# Antibody variants against a Rhodococcus heme-binding protein

The target is a heme-binding protein from Rhodococcus: MTLTATRAQLALDLARRHAATFDAAVAVSVVDDAGNLMCCSRTDGAASELLESATRTALGAARRMSGTPDGRGVEPAPGVTVDCGVVPAWTPHPADKPGAVGVLAVATSVSGAGPRIVETVIDEIRRFDERHRHNIS

The starting antibody Fv, numbered sequentially along each chain: VH: EVQLVQSGAEVKKPGESLKISCKGSGYTFTLYTIGWVRQMPGKGLEWMGLILAYDDKTEYSPSFQGQVTISADKSITTAYLQWSSLKASDTAMYYCAREDTFYPGEDLSWGQGTLVTVSS VL: DIVMTQTPLSSPVTLGQPASISCRSSQSLVFSSGINGLSWLQQRPGQPPRLLIYEASNLASGVPDRFSGSGAGTDFTLKISRVEAEDVGVYYCMQNRQEPVTFGGGTKVEIK

A model of the two together, with the target as the first chain:
């Protein structure tokens, strides 16, 4: 199962929606489990360095999922955090544990926003998948 | 303020086609679903189906699958409910409802209803 | 399909007294996150439905706090602590835990 462009864009759009509720300038990157960048963006007011940090962190996390050595971590600038979450695969049965198909990364200087955005987006994707399981033939 | 404004009442004859509309405003159209609900005279609520505005995917109740078509036009933030051939039993009030795609029930809001009367 | 069974069918109440409406689902309405996909709707005479309660117990914006929802899993209750004249209408439970969305049969609240 691979991360589709639609699912990657959904994760990014949800992250941006939640950034707005925190009034937070963020950079968001979504990569697949093979370490390919799927989509990225930054909100108004987010420095371009945040986008580089989010993207590098997402790629590093994806390589660790595949067992590929990541020779170097990226340390964000002071006052900046980058938070990652695993994007789940869709599964036809709710009892199955979804596999990981990608990584969502959020970079921001707003305290506490990054982990909250990532956790919320991943929960939303799972709830979407649970709600529509019976309509997939 | 979120508003769902439906098209006006319709009086039709059996066999005629009909397309009614539900125009939304005041929210990000693509992150919500628009559902259609039928209420027959003196009866309860029946879910007919929905459209996920994000990718135009539709889902229908088994009772309505093949009986109606749900669609949307994102450029004017409007959802539609359509019959190709009306029956007298289609006489009812039809509501559209907007719901967050991800949080069940949250931000659920309703249009004012469209009365459809189908009689010989 | 998830069947929603709602009781009572009619609830005549004396003004100012409490009312309680029960809703039972044929399957659990719990998402893996712990959220219950159960809402309560009010439909006043001649009006569209209105959201009262979402996620079993959360009061919707603008709804008076005399309304409360409780329950989880398959058993849910809507309570009106002190019925007012404006509360006359039909109340529905609604599940959107999974498609197709289904409703209870409705409970008519009226002043006796």
């Amino acid at each position: 199962m691979t991360l589709t462009a639609t699912r990657a864009q959904l994760a990014l759009d949800l992250a941006r929606r939640h950034a707005a509720t925190f009034d937070a300038a963020v950079a968001v990157s979504v990569v697949d489990d093979a370490g390919n960048l799927m989509c990225c963006s930054r909100t108004d007011g987010a420095a371009s360095e945040l986008l580089e940090s989010a993207t590098r962190t997402a790629l590093g996390a994806a390589r660790r999922m595949s067992g590929t050595p990541d020779g170097r971590g990226v340390e964000p600038a002071p006052g900046v955090t980058v938070d990652c979450g695993v994007v789940p695969a869709w599964t036809p049965h709710p009892a199955d544990k979804p596999g990981a198909v990608g990584v969502l990364a959020v970079a921001t200087s707003v305290s506490g926003a990054g982990p909250r955005i990532v956790e919320t987006v991943i929960d939303e994707i799972r709830r979407f998948d649970e709600r529509h399981r019976h309509n997939i033939s | 303020e979120v508003q769902l404004v439906q098209s006006g009442a319709e009086v039709k004859k059996p066999g005629e086609s009909l397309k009614i509309s539900c125009k939304g405003s005041g929210y990000t159209f693509t992150l919500y679903t628009i559902g259609w609900v039928r209420q027959m005279p003196g009866k309860g609520l029946e879910w007919m189906g929905l459209i996920l505005a994000y990718d135009d995917k539709t889902e229908y109740s088994p009772s309505f699958q093949g009986q109606v078509t749900i669609s949307a036009d994102k450029s004017i933030t409007t959802a539609y409910l359509q019959w190709s051939s009306l029956k007298a039993s289609d006489t009812a009030m039809y509501y559209c409802a907007r719901e967050d795609t991800f949080y069940p029930g949250e931000d659920l809001s309703w249009g004012q209803g469209t009365l459809v009367t189908v009689s010989s | 399909d998830i069947v929603m069974t709602q009781t009572p069918l009619s609830s005549p109440v004396t003004l100012g007294q409490p009312a309680s409406i029960s809703c039972r689902s044929s399957q659990s309405l719990v998402f893996s996150s712990g959220i219950n996909g159960l809402s309560w709707l009010q439909q006043r005479p001649g009006q569209p439905p209105r959201l009262l309660i979402y996620e079993a117990s959360n009061l919707a914006s603008g709804v008076p706090d005399r309304f409360s929802g409780s329950g989880a899993g398959t058993d849910f209750t809507l309570k009106i602590s002190r019925v007012e004249a404006e509360d006359v209408g039909v109340y529905y439970c609604m599940q959107n835990r999974q498609e197709p969305v289904t409703f209870g049969g409705g409970t008519k609240v009226e002043i006796k």

All structures and binding effects here are computed rather than measured.

## Light-chain CDR1 and heavy-chain CDR2 and CDR3

What is the likely effect of light-chain Phe31→Tyr?

Result: Likely a gain in binding. Both rings lie against target Arg127, Glu130 and Arg131, so their contacts do not explain the gain. Elsewhere, light-chain Glu99 gains a salt bridge to target Arg131 and heavy-chain Pro104 meets target Arg127, while two heavy-chain backbone hydrogen bonds to target Arg131 disappear. This variant becomes the parent, the best design so far, on which further changes are made.

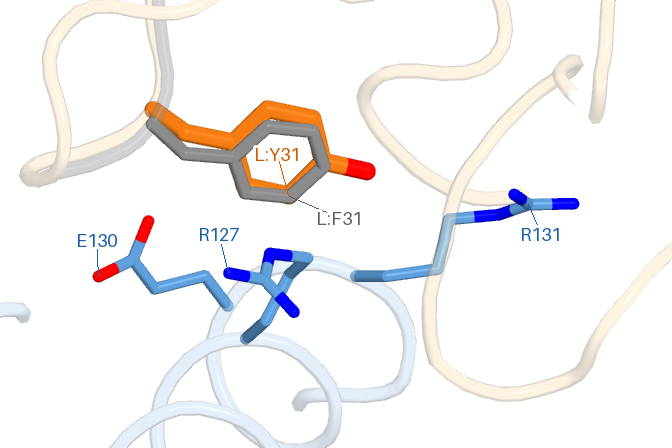
Light-chain Phe31→Tyr, with the old side chain gray, the new one orange, and target Arg127, Glu130 and Arg131 blue. These views use one predicted model apiece and draw its polar contacts as dashes; the text follows the consensus of the predictions, so the two can differ.

Briefly: what do heavy-chain Thr58→Val and Tyr103→Arg together do to binding?

Result: They are predicted to improve it. Heavy-chain Tyr103 hydrogen-bonds to target Glu124 and rests against target Arg127; arginine instead forms a salt bridge with that glutamate, despite approaching the positive target Arg17. Heavy-chain position 58 loses a faint contact with target Asn135. The charge pair plausibly helps, but neither change is tested alone. Both are carried forward.

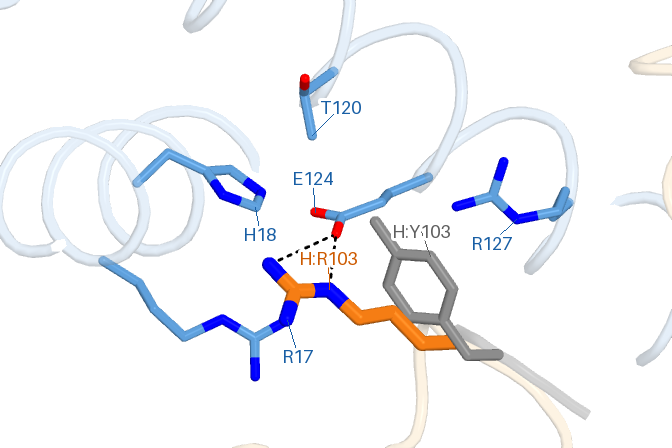
Heavy-chain Tyr103→Arg beside target Arg17, Glu124 and Arg127.

## Light-chain CDR3

Which label fits light-chain Arg97→Asp: beneficial, detrimental or neutral?

Result: Predicted to be strongly detrimental. In the parent, this arginine hydrogen-bonds to the backbone of target Glu130. The variant cannot be placed reliably on the target, so repulsion between the aspartate and that glutamate is only a possible explanation. The parent stays.

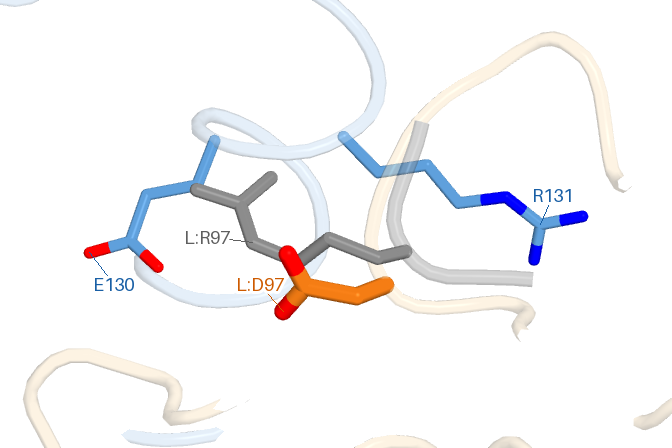
Light-chain Arg97→Asp with target Glu130 and Arg131.

True or false: the variant with light-chain Gln98→Tyr and Glu99→Trp binds less tightly than the parent.

Result: True, it is predicted to bind less tightly. The glutamate holds target Arg131 through a salt bridge and a backbone-to-backbone hydrogen bond, whereas tryptophan only grazes it. The tyrosine trades glutamine's marginal contact with target Arg131 for packing against target His134. The lost bonds may outweigh that packing, though the two effects cannot be separated. Neither change is kept.

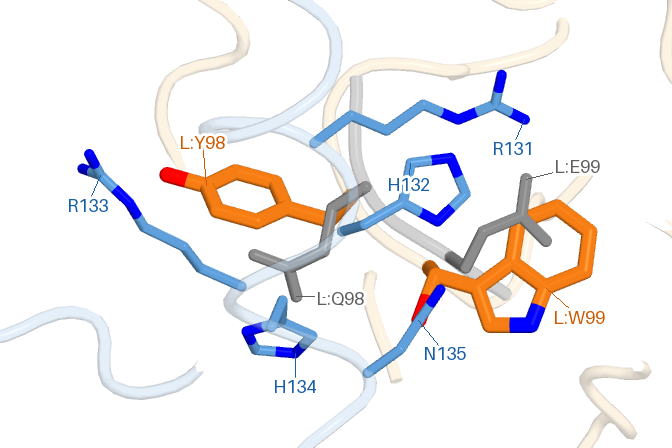
Light-chain Gln98→Tyr and Glu99→Trp along target Arg131 through Asn135.

## The heavy-chain loops

True or false: heavy-chain Lys57→Met strengthens binding.

Result: False; predicted binding is essentially unchanged. This CDR2 lysine just brushes target Ile136, while methionine settles against target Phe128. The new nonpolar contact brings no evident benefit, and lysine stays.

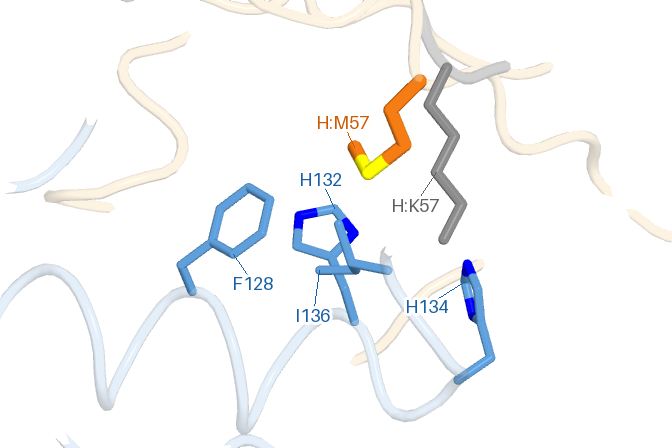
Heavy-chain Lys57→Met near target Phe128, His134 and Ile136.

A colleague thinks the heavy-chain Leu31→Ser variant binds more poorly than the parent. Is that so?

Result: No, computed binding is comparable. This CDR1 leucine lies against target Arg17, which the shorter serine hardly reaches. Meanwhile, heavy-chain CDR2 gains contacts with target His134 and Ile136 and loses one with target Thr6. The leucine's packing appears dispensable, but the parent is retained.

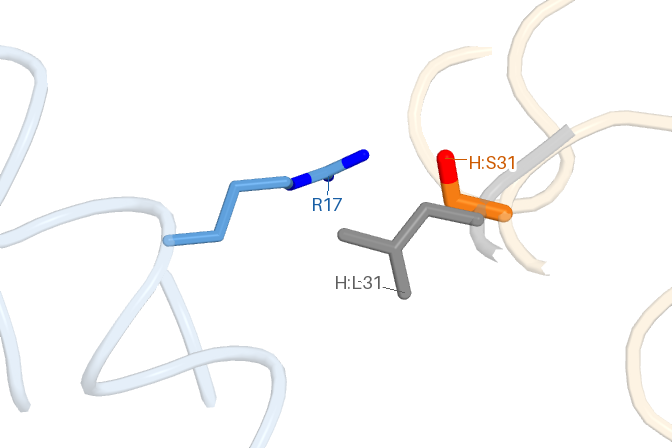
Heavy-chain Leu31→Ser next to target Arg17.

What is the likely effect of heavy-chain Phe102→Glu?

Result: Likely a large loss in binding. This CDR3 ring sits among the target's helical residues Leu10, Leu14, Glu124 and Phe128. Glutamate gains a salt bridge to target Arg17 but loses target Leu10 and Phe128. A carboxylate probably fits poorly in a largely nonpolar patch that already has an acid beside it. Phenylalanine stays.

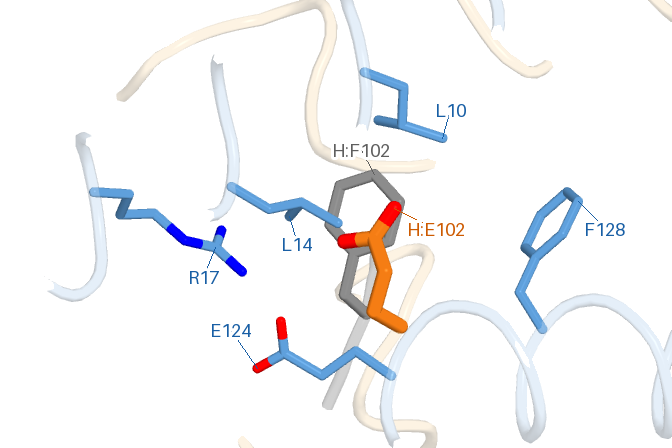
Heavy-chain Phe102→Glu among target Leu10, Leu14, Arg17, Glu124 and Phe128.

Briefly: how does heavy-chain Leu52→Val affect binding?

Result: It improves predicted binding. Valine keeps leucine's contact with target Phe128 and adds target His134. Heavy-chain Asp55 and Lys57 also engage that histidine, and heavy-chain Tyr54 exchanges target Thr6 for Ile136. The smaller side chain may let CDR2 settle closer to the target's C-terminal loop. This variant becomes the parent.

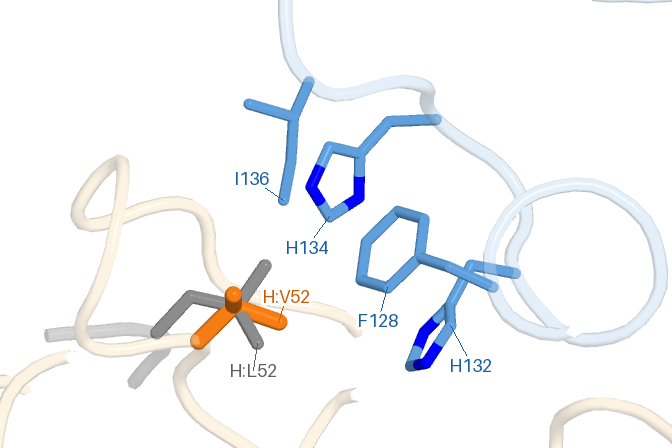
Heavy-chain Leu52→Val with target Phe128, His132, His134 and Ile136.

## Around target Arg17 and the C-terminal segment

Choose one label for heavy-chain Leu31→Arg combined with light-chain Asn96→Arg: beneficial, detrimental or neutral.

Result: Detrimental, by a large predicted margin. In the parent, the leucine contacts target Arg17 and the asparagine skims target Arg131. Each change could thus put one positive charge beside another, but there is no dependable structure for the variant, and neither can be blamed individually. Both are dropped.

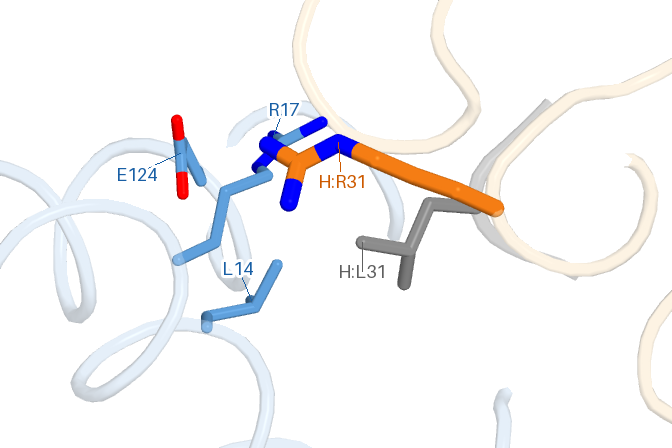
Heavy-chain Leu31→Arg, laid onto the parent's pose, with target Leu14, Arg17 and Glu124.

True or false: the heavy-chain Leu50→Tyr variant binds less tightly than the parent.

Result: True, modelled binding is weaker. Either side chain touches target His132. With tyrosine, however, heavy-chain Val52 and Asp55 lose their contacts with target His134, and heavy-chain Glu59 loses its hydrogen bond to target His132. The bulkier ring may disturb the fit of its CDR2 neighbours. Leucine stays.

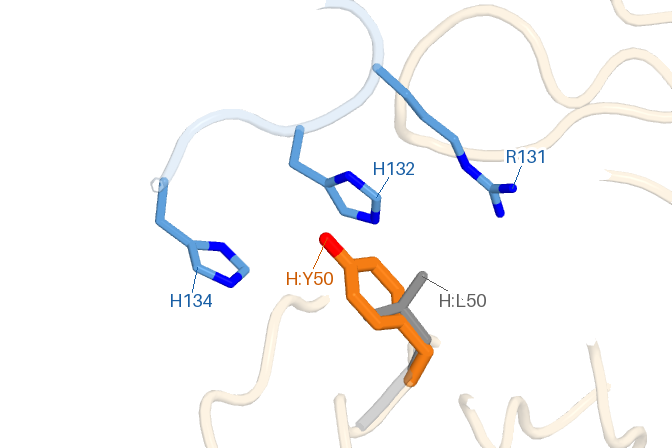
Heavy-chain Leu50→Tyr beside target Arg131, His132 and His134.

True or false: heavy-chain Val52→Leu together with Phe102→Leu strengthens binding.

Result: False; predicted binding gets much weaker. Heavy-chain Leu102 keeps target Leu14, Glu124 and Phe128 but misses the ring's contacts with target Leu10 and Ile136. Three CDR2 residues let go of target His134, while heavy-chain Tyr54 picks up target Thr6 and Gln9. One change undoes an earlier gain, so the missing ring cannot take all the blame. The parent stands.

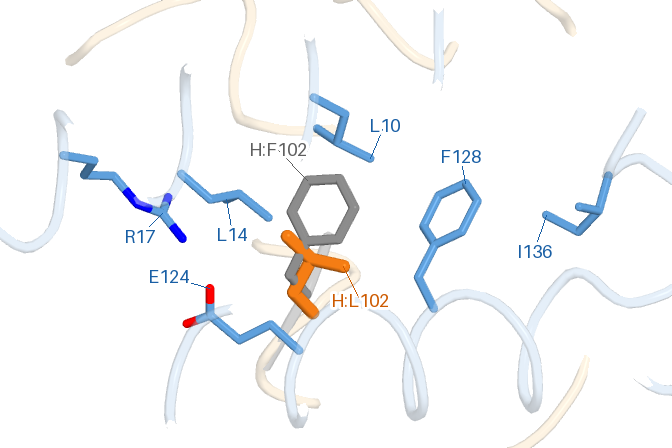
Heavy-chain Phe102→Leu among target Leu10, Leu14, Phe128 and Ile136.

## Light-chain CDR1 against the target helix

A colleague expects light-chain Tyr31→Phe to weaken binding relative to the parent. Do you agree?

Result: No, predicted binding is comparable. Phenylalanine still lies against target Arg127 and Glu130, though it loses target Arg131. The hydroxyl favored earlier seems to matter little in this parent, and the contacts do not show why. Tyrosine is retained.

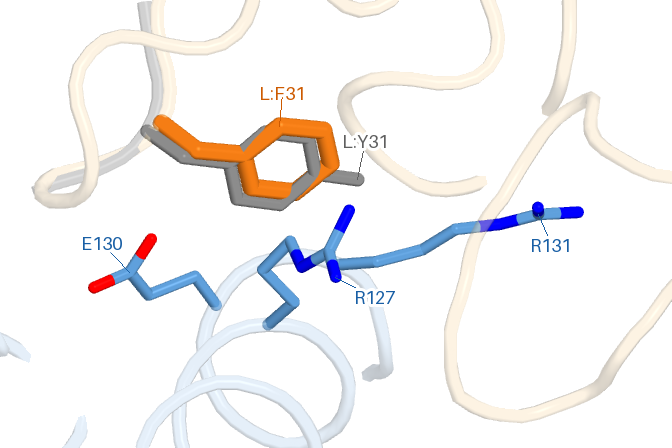
Light-chain Tyr31→Phe with target Arg127, Glu130 and Arg131.

What is the likely effect of light-chain Tyr31→Arg?

Result: Likely a large loss in binding. The ring's packing against target Arg127, Glu130 and Arg131 gives way to a hydrogen bond with the backbone of target Arg127. This site appears to suit a flat, uncharged ring, whereas a positive side chain may be repelled by the two target arginines. The change is not kept.

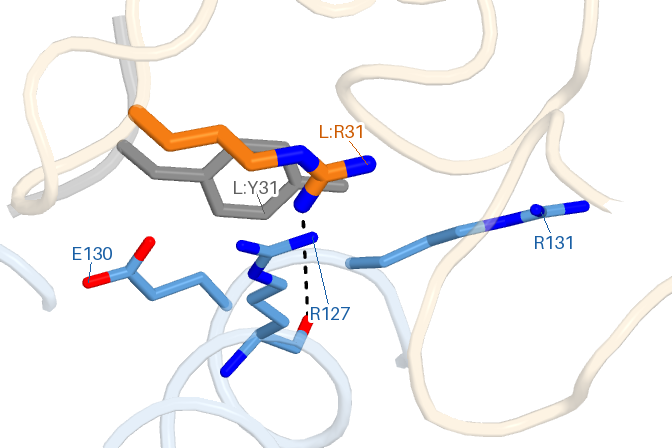
Light-chain Tyr31→Arg with target Arg127, Glu130 and Arg131.

## Heavy-chain CDR2 and the two CDR3 loops

Briefly: what does heavy-chain Asp100→Ser do to binding?

Result: It is predicted to impair it. Aspartate forms a salt bridge with target Arg17, while serine makes no lasting contact with the target. Heavy-chain Tyr54 also loses its hydrogen bond to the backbone of target Leu10, among other shifts. The missing charge pair is the simplest explanation, and aspartate stays.

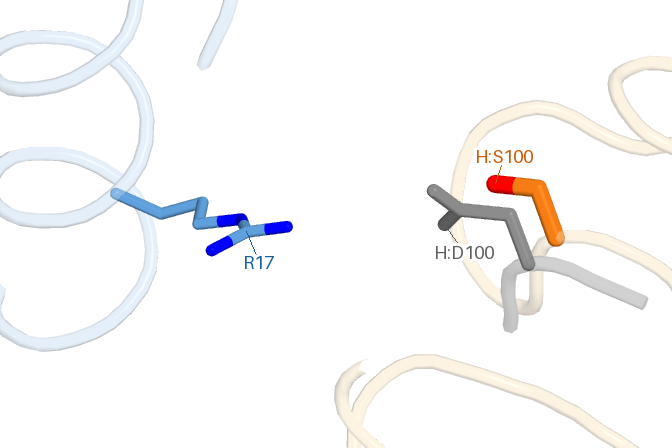
Heavy-chain Asp100→Ser next to target Arg17.

Is heavy-chain Tyr54→His combined with Phe102→Tyr beneficial, detrimental or neutral?

Result: Predicted to be detrimental. Heavy-chain Tyr54 hydrogen-bonds to target Asp13 and the backbone of target Leu10, both of which histidine scarcely reaches. Heavy-chain Tyr102 preserves most of phenylalanine's packing but loses target Ile136. The cost could come from the lost hydrogen bonds, a hydroxyl in a nonpolar patch, or both. Neither change is carried forward.

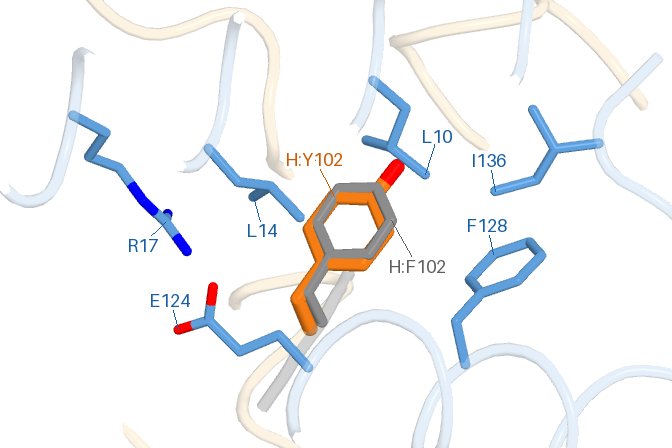
Heavy-chain Phe102→Tyr among target Leu10, Leu14, Phe128 and Ile136.

True or false: the light-chain Asn96→Asp variant binds less tightly than the parent.

Result: False; binding is expected to be roughly equal. Asparagine only brushes target Arg131, and aspartate hydrogen-bonds to it through its own backbone. The added charge forms no salt bridge, which may explain the lack of benefit. The parent is unchanged.

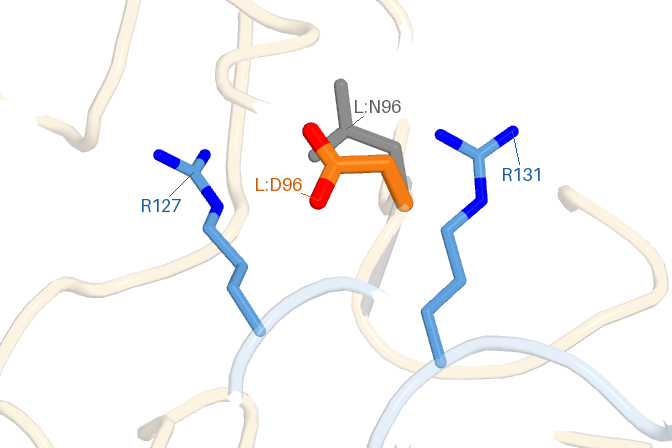
Light-chain Asn96→Asp near target Arg127 and Arg131.

## The whole interface

The best design overall carries light-chain Phe31→Tyr and heavy-chain Leu52→Val, Thr58→Val and Tyr103→Arg. It is predicted to bind far better than the starting antibody, with a confidently modelled interface.

Its sequence: VH: EVQLVQSGAEVKKPGESLKISCKGSGYTFTLYTIGWVRQMPGKGLEWMGLIVAYDDKVEYSPSFQGQVTISADKSITTAYLQWSSLKASDTAMYYCAREDTFRPGEDLSWGQGTLVTVSS VL: DIVMTQTPLSSPVTLGQPASISCRSSQSLVYSSGINGLSWLQQRPGQPPRLLIYEASNLASGVPDRFSGSGAGTDFTLKISRVEAEDVGVYYCMQNRQEPVTFGGGTKVEIK

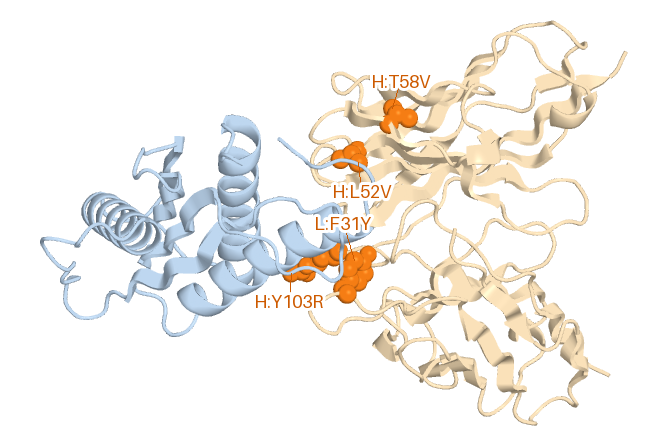
The final complex, with the target pale blue, the antibody pale orange, and side chains that differ from the start as orange spheres.

The predictions favor two aromatic anchors. Heavy-chain Phe102 covers the nonpolar patch of target Leu10, Leu14 and Phe128, and every variant replacing it fares worse, although only glutamate is tested alone. Light-chain position 31 suits tyrosine or phenylalanine against target Arg127 and Glu130.

Around these rings, the predictions favor complementary charges: heavy-chain Asp100 for target Arg17 and, on the evidence of paired changes, heavy-chain Arg103 for target Glu124 and light-chain Glu99 for target Arg131. They also favor keeping light-chain Arg97 and probably the hydrogen-bonding heavy-chain Tyr54. Beside target His132 and His134, modest aliphatic side chains do best, with leucine at heavy-chain position 50 and valine at 52. Heavy-chain Ser31 and Met57 and light-chain Asp96 are tolerated without benefit.

The changes to avoid, as modelled, are an acid at heavy-chain position 102 or light-chain position 97, a bulky ring at heavy-chain position 50, arginine at light-chain position 31, and arginines together at heavy-chain position 31 and light-chain position 96.